The stretch of target this binder covers is a strand edge and the loops beside it: small residues and a cysteine in the middle, aromatic rings on one side, and a cluster of arginines and a glutamate on the other. The target is the ferredoxin subunit of a nitrite reductase or ring-hydroxylating dioxygenase from Bacillaceae, and the binder is a 65-residue minibinder. Every structure and every outcome here is a computer prediction; nothing was measured in an assay.

Target: MKEQIVCQTSDIEPGHMMKTTFGKQTILVCRTPDGEFYAFLNQCIHQGAPLDKGMMCGATTAHSKPGDYDYCHHGEIIRCPWHGREFDIKNDGRMLASPDKKIPSFNVRIEDESIIVYK
Starting binder: SVWDNFHGLRFLSERREGDTTIREYIDDDGYKRVFKLRGNRLESEVYENNKFLYTIYYDVKKLLQ

The predicted pose of the binder on its target:
């Protein structure tokens, strides 16, 4: 399995994200407010907007069945910069309005202070 | 301004209710977005065919950085 150090933990403050590379792909590394790291393709599903130019925000949702609400924490949603689509970082990058669509994700682990991405 | 962070939306209306500014937009997927700005709180309610789906909330301080 190919893996690559893509950045350091100190490169990303909690609640922030940054663009970097994994092989020939441009990827997005997100650090949620609780300090966890996630990685996605840096490309919105619609017209390929660079997601690093968007923002991290919060959401509340009412879905699945009556009275069953999922409450998203602040800073755990990626908003696309061009068209405002929202993606759930902790739910594999799935679109909030249409969860059958998602931004492709990558596996992440931390070794010392290096962020390592792999498929 | 706060509003400079939101592109790709078609403006529908703006009004004030007390100290809250309410702006409505529709996006190119047809979802209606009702933004409510009050102090340091900005929330956006998202609707599909007049049915509420979810609320997005933003940290206004981060938007102004």

In the starting model, binder strand 5 (residues 54 to 58) pairs with target residues 58 to 60. Binder Y57 lies over G58, A59 and H74, while Y58 and F6 reach target R79. Binder D29 and R33 form salt bridges with target R85 and E86, and Y31 covers A97. This design is the first running best.

## Candidate 1: positions 6 and 55

The mutations are F to Y at position 6, in a loop, and T to V at position 55, in strand 5. F6 lies against target R79; T55 pairs backbone to backbone with T60. Predicted affinity is lower, so the running best stays. Y6 still lies against R79 without a hydrogen bond, and V55 keeps its pairing while adding contact with T60 and Y69. Y57 loses H74, but the contacts don't clearly explain the result.

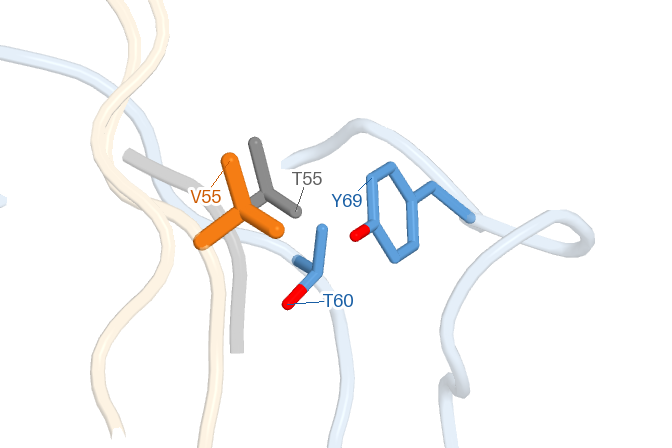
T to V at binder position 55, with target T60 and Y69; the old side chain is gray, the new one orange and the target's residues blue. Throughout, dashed lines are the polar contacts of just the one model drawn; the discussion ignores those that don't recur across predictions.

## Candidate 2: positions 6 and 41

F to Y at position 6 is paired with R to W at position 41, in strand 4. F6 rests on target R79, while R41 has no lasting partner. The predicted effect is negative, and the running best is kept. Y6 holds the same place, and W41 only grazes Y71. Elsewhere Y58 loses its hydrogen bond to R79, a plausible cost, although D28 gains a salt bridge with R85.

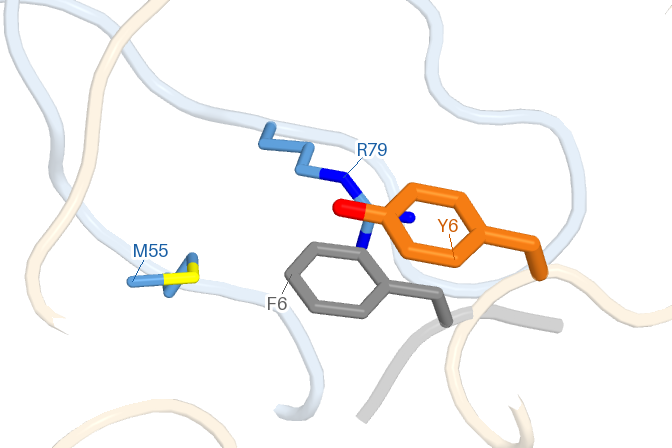
F to Y at binder position 6, with target M55 and R79.

## Candidate 3: positions 56 and 58

Two strand 5 mutations come together: I to T at position 56 and Y to L at position 58. I56 covers target C57, A59 and E86; Y58 covers M55, C57 and R79 and hydrogen-bonds to R79. Predicted affinity rises, and this becomes the running best. T56 now hydrogen-bonds to both R79 and E86, while L58 keeps M55 and C57. A small polar side chain probably suits that charged pair better than I does, but the two mutations can't be credited separately.

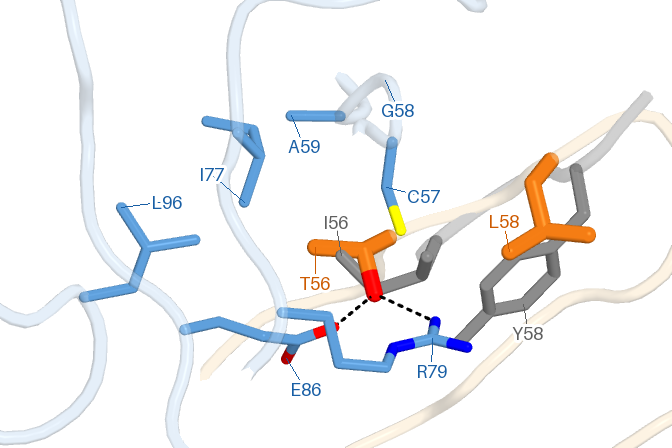
I to T at 56 and Y to L at 58 in the binder, with target C57, G58, A59, I77, R79, E86 and L96.

## Candidate 4: positions 28, 29 and 57

The mutations are D to N at 28, D to E at 29 and Y to A at 57. D28 hydrogen-bonds to target H46 and Q47, and both aspartates form salt bridges with R85. Y57 covers G58, A59, Y71 and H74, with hydrogen bonds to H74 and the backbone of C72. Predicted affinity falls sharply, and the running best stands. The model no longer places the complex reliably, so there are no new contacts to interpret. Losing the large ring at 57 and a negative charge at 28 may both contribute.

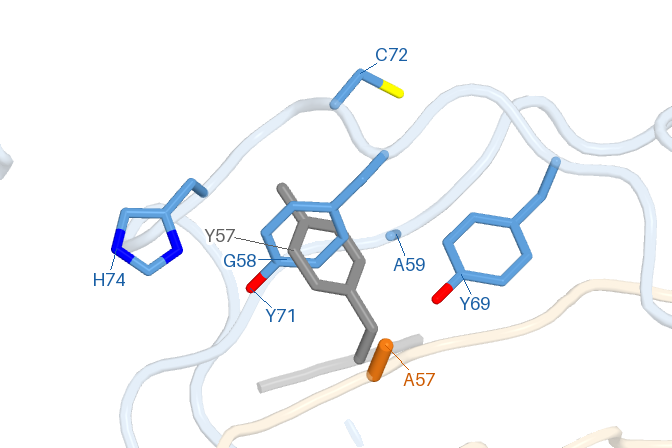
Y to A at binder position 57, with target G58, A59, Y69, Y71, C72 and H74.

## Candidate 5: positions 6 and 55

F to Y at 6 and T to V at 55 are now made on the newer background. F6 lies against target R79; T55 pairs with T60, touches T60 and Y69, and hydrogen-bonds to Y69. Predicted affinity is higher, giving a new running best. Y6 now hydrogen-bonds to R79 and also reaches G84, while V55 keeps its contacts with T60 and Y69 but not its hydrogen bonds. The new polar contact at R79 is a likely contributor, though the pair was not separated.

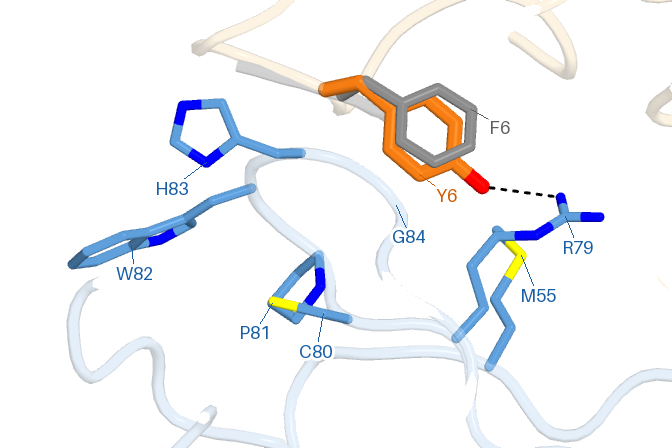
F to Y at binder position 6, with target M55, R79, C80, P81, W82, H83 and G84.

## Candidate 6: positions 6 and 57

Here Y becomes W at position 6 and H at position 57. Y6 hydrogen-bonds to target R79 and touches G84; Y57 covers G58, A59, Y71 and H74. The predicted effect is negative, so neither mutation is carried forward. W6 keeps its packing but loses the hydrogen bond. H57 gains hydrogen bonds to the backbone of A59 and C72, yet its smaller ring no longer reaches H74. Those losses probably outweigh the polar gain.

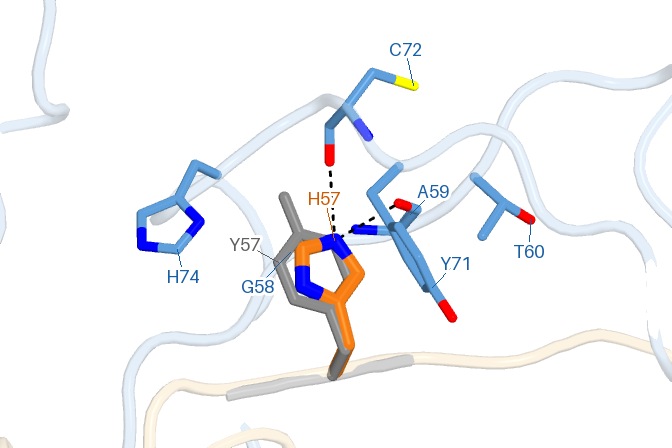
Y to H at binder position 57, with target G58, A59, T60, Y71, C72 and H74.

## Candidate 7: positions 5, 7 and 56

The mutations are N to Q at 5, H to P at 7 and T to A at 56. N5 grazes target M55 and P81. H7 pairs with the backbone of W82 and contacts its side chain, and T56 hydrogen-bonds to R79 and E86. Predicted affinity is lower, and the running best is unchanged. P7 still touches W82 but loses the hydrogen bonds; A56 touches only E86. Removing polar partners at 7 and 56 is the likely cost, though R33 also loses its salt bridge with E86.

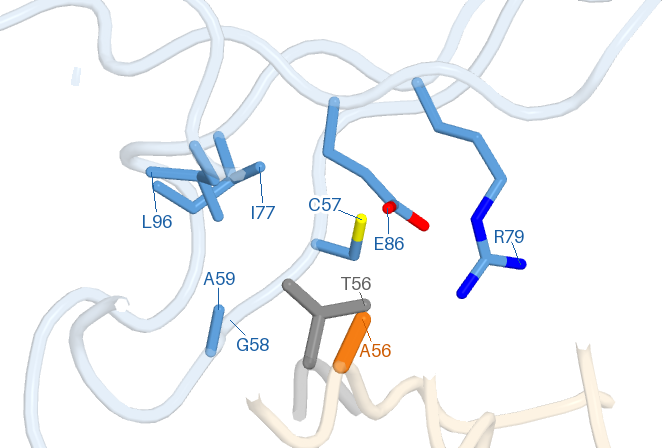
T to A at binder position 56, with target C57, G58, A59, I77, R79, E86 and L96.

## Candidate 8: positions 45 and 47

Two strand 4 mutations are E to Q at 45 and Y to H at 47. E45 hydrogen-bonds to target Y69 and lies against it; Y47 just grazes P66. Predicted affinity falls, and the running best remains. Q45 shifts to P66 and leaves Y69, while H47 makes no lasting contact. The lost hydrogen bond to Y69 is a reasonable suspect, even though Y6 gains contact with P81 and W82.

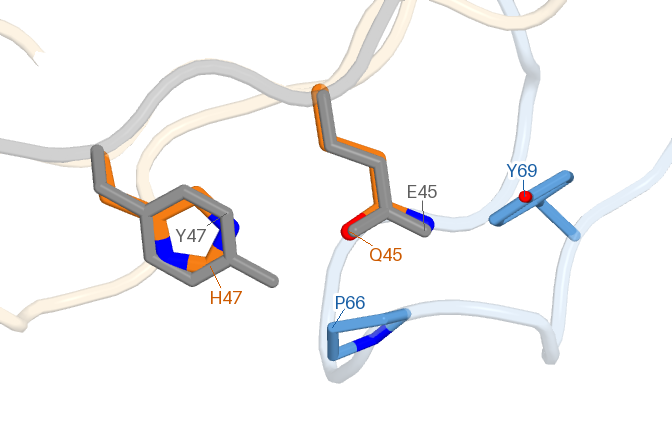
E to Q at 45 and Y to H at 47 in the binder, with target P66 and Y69.

## Candidate 9: positions 35 and 57

F to S at position 35 joins Y to S at position 57. F35 only brushes target R79, whereas Y57 covers G58, A59, Y71 and H74. Predicted affinity is much lower, so the running best stays. S57 keeps its backbone pairing with G58 but touches only Y71, and S35 touches nothing. The small side chain at 57 probably leaves the middle of the interface poorly covered.

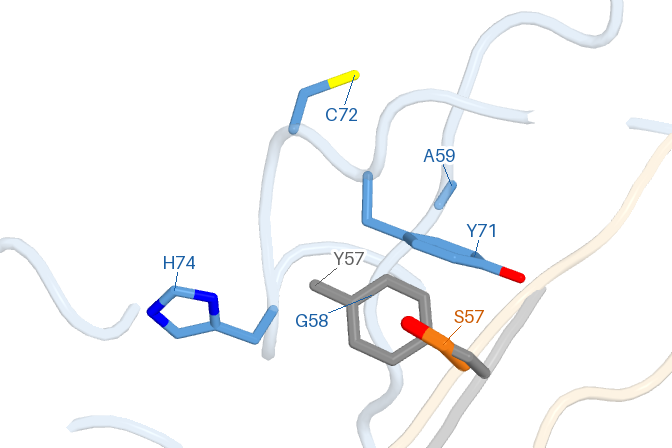
Y to S at binder position 57, with target G58, A59, Y71, C72 and H74.

## Candidate 10: positions 4, 27 and 44

The mutations are D to L at 4, D to Q at 27 and S to H at 44. D4 has no lasting contact, D27 forms a salt bridge with target R85, and S44 grazes R79. The predicted effect is positive, and the design becomes the running best. H44 hydrogen-bonds to R79 and E86, Q27 hydrogen-bonds to the backbone of H83, and L4 lightly meets M55 and R79. The polar reach of H44 may help, but the three mutations share the credit.

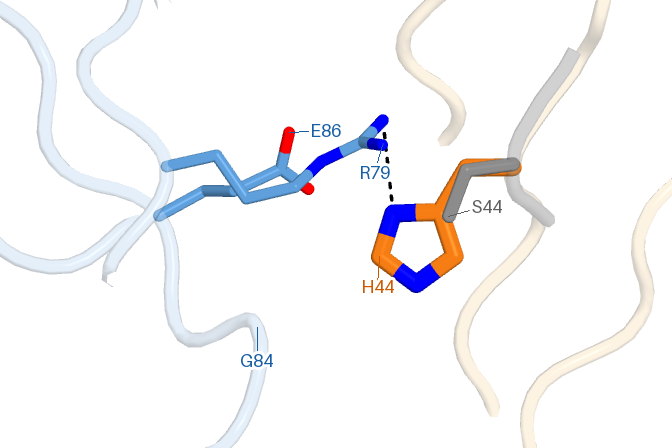
S to H at binder position 44, with target R79, G84 and E86.

## Candidate 11: positions 27, 31 and 35

Q becomes A at 27, Y becomes D at 31, and F becomes Y at 35. Q27 hydrogen-bonds to the backbone of target H83, Y31 covers M95 and A97, and F35 brushes R79. Predicted affinity drops a long way, and the running best holds. A27 and D31 touch nothing lasting, while Y35 behaves like F35. Replacing an aromatic ring with a charge beside nonpolar M95 and A97 is a likely part of the loss.

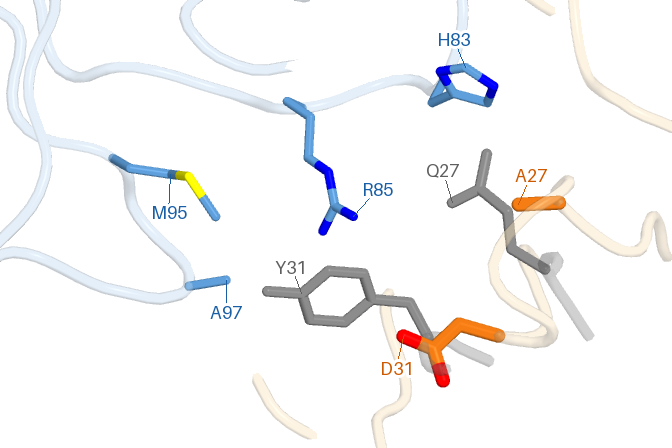
Y to D at 31 and Q to A at 27 in the binder, with target H83, R85, M95 and A97.

## Candidate 12: positions 44 and 58

H to L at position 44 accompanies L to Y at position 58. H44 hydrogen-bonds to target R79 and E86; L58 covers M55 and C57. Predicted affinity is far lower, leaving the running best in place. The complex is again not placed reliably, so its contacts can't be read. L44 can't replace the hydrogen bonds of H44, which may matter here.

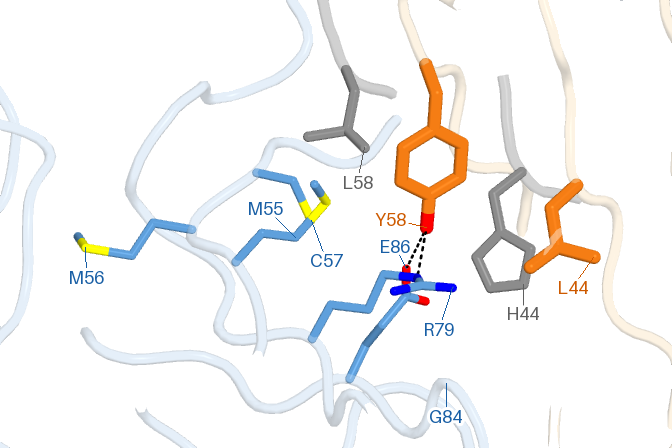
L to Y at 58 and H to L at 44 in the binder, with target M55, M56, C57, R79, G84 and E86.

## Candidate 13: positions 6 and 57

The mutations are Y to F at 6 and Y to V at 57. Y6 hydrogen-bonds to target R79 and touches P81, W82, H83 and G84; Y57 covers G58, A59 and Y71 and hydrogen-bonds to the backbone of C72. The predicted effect is strongly negative, and the running best stays. F6 loses the hydrogen bond, P81 and W82. V57 loses A59 and C72. Both changes remove a hydroxyl group, and V57 also removes a ring, so either could be responsible.

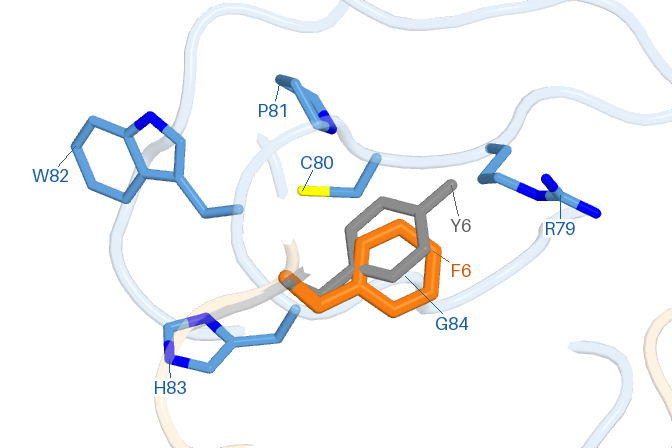
Y to F at binder position 6, with target R79, C80, P81, W82, H83 and G84.

## Candidate 14: positions 41 and 43

In strand 4, R becomes P at 41 and E becomes K at 43. R41 lies against target Y71; E43 touches Y69 and Y71 and hydrogen-bonds to Y71. Predicted affinity falls steeply, so neither mutation is kept. P41 still touches Y71, and C72 too, but K43 has no lasting partner. The lost contacts at 43 are a likely factor, and P is often poorly tolerated within a strand.

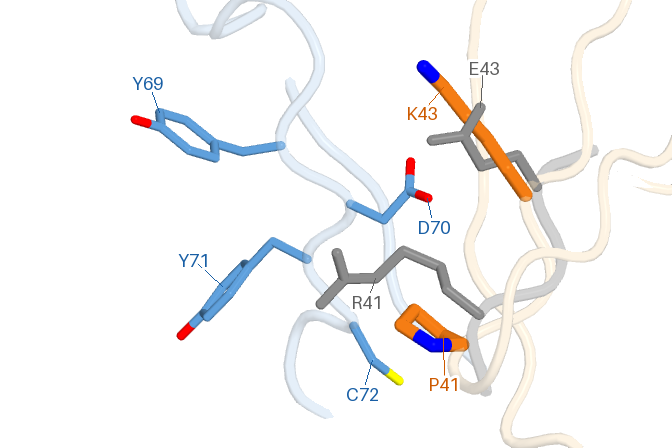
E to K at 43 and R to P at 41 in the binder, with target Y69, D70, Y71 and C72.

## Candidate 15: positions 6, 27 and 56

Y to F at 6, Q to D at 27 and T to I at 56 each restore a starting residue. Y6 and T56 hydrogen-bond to target R79, T56 also to E86, and Q27 to the backbone of H83. Predicted affinity is far lower, and the running best is retained. D27 regains a salt bridge with R85, and I56 covers C57, A59 and E86. Those gains apparently don't repay the hydrogen bonds lost at 6 and 56.

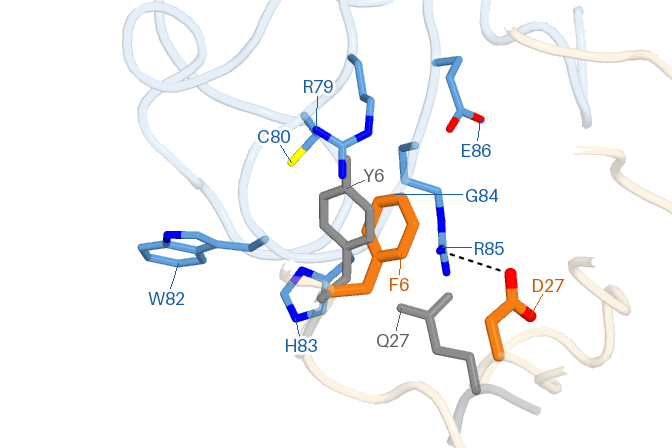
Y to F at 6 and Q to D at 27 in the binder, with target R79, C80, W82, H83, G84, R85 and E86.

## Candidate 16: positions 6, 55 and 58

Y to F at 6, V to T at 55 and L to Y at 58 are made together. Y6 hydrogen-bonds to target R79, V55 touches T60 and Y69, and L58 covers M55 and C57. Predicted affinity falls heavily, and the running best stands. T55 regains pairing with T60, and Y58 adds R79 and a hydrogen bond to E86. H44, however, loses R79, perhaps because the larger Y58 competes for that space.

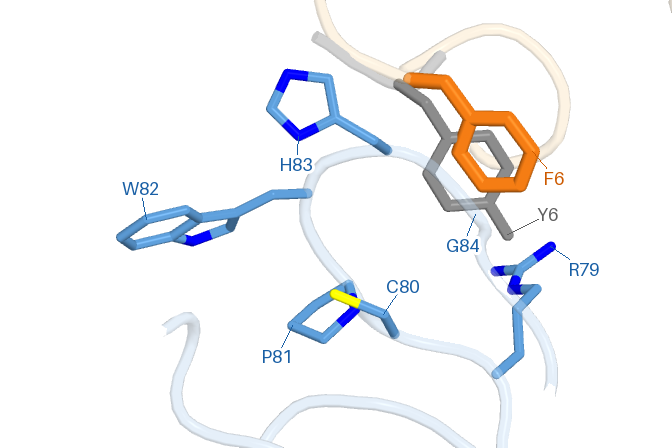
Y to F at binder position 6, with target R79, C80, P81, W82, H83 and G84.

## Candidate 17: positions 41, 43 and 52

The mutations are R to Q at 41, E to D at 43 and F to M at 52. R41 lies against target Y71, E43 touches Y69 and Y71 and hydrogen-bonds to Y71, and F52 grazes Y69. Predicted affinity is essentially unchanged, so the running best is not replaced. Q41 and D43 both hydrogen-bond to Y71, while M52 moves to P66. Keeping polar contact with Y71 probably offsets the smaller losses.

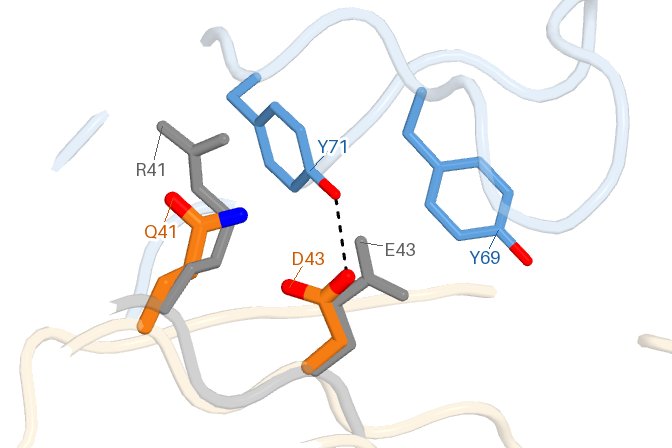
E to D at 43 and R to Q at 41 in the binder, with target Y69 and Y71.

## What this target wants from a binder

The overall best is the design from candidate 10, with predicted affinity far higher than the start. It carries L4, Y6, Q27, H44, V55, T56 and L58.

Final binder: SVWLNYHGLRFLSERREGDTTIREYIQDDGYKRVFKLRGNRLEHEVYENNKFLYVTYLDVKKLLQ

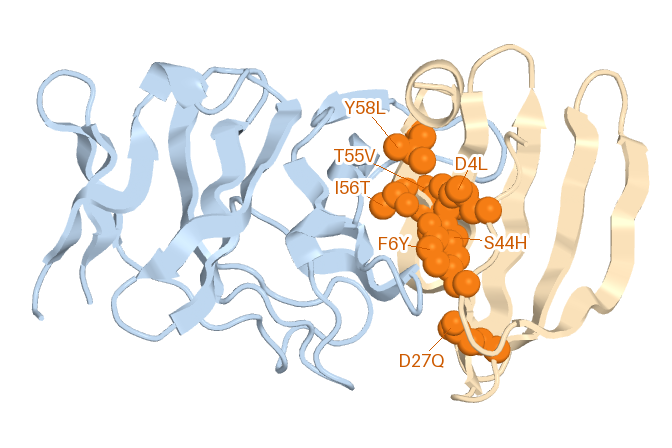
The whole final complex, with the target pale blue, the binder pale orange and the side chains that differ from the start as orange spheres.

The predictions favor a large aromatic residue at binder position 57, over target G58, A59 and Y71. A, S and V there all accompany large falls, and H a plain one, though always alongside other mutations. Y31 likewise seems to suit nonpolar M95 and A97, where D fares badly in company.

Around target R79 and E86, they favor side chains that can hydrogen-bond: Y at 6, T at 56 and H at 44. The case for Y6 depends on context, since F to Y at 6 accompanies losses on the starting background and a gain only after 56 and 58 change. At 58, L over M55 and C57 looks better than Y, again only in combinations.

Toward Y69 and Y71, E45 and a short acidic residue at 43 look useful, while K43 paired with P41 is best avoided. At 27, Q does better than A or D in the combinations tried. The backbone contact of H7 with W82 argues against P there. The contributions of L4 and V55 remain unresolved.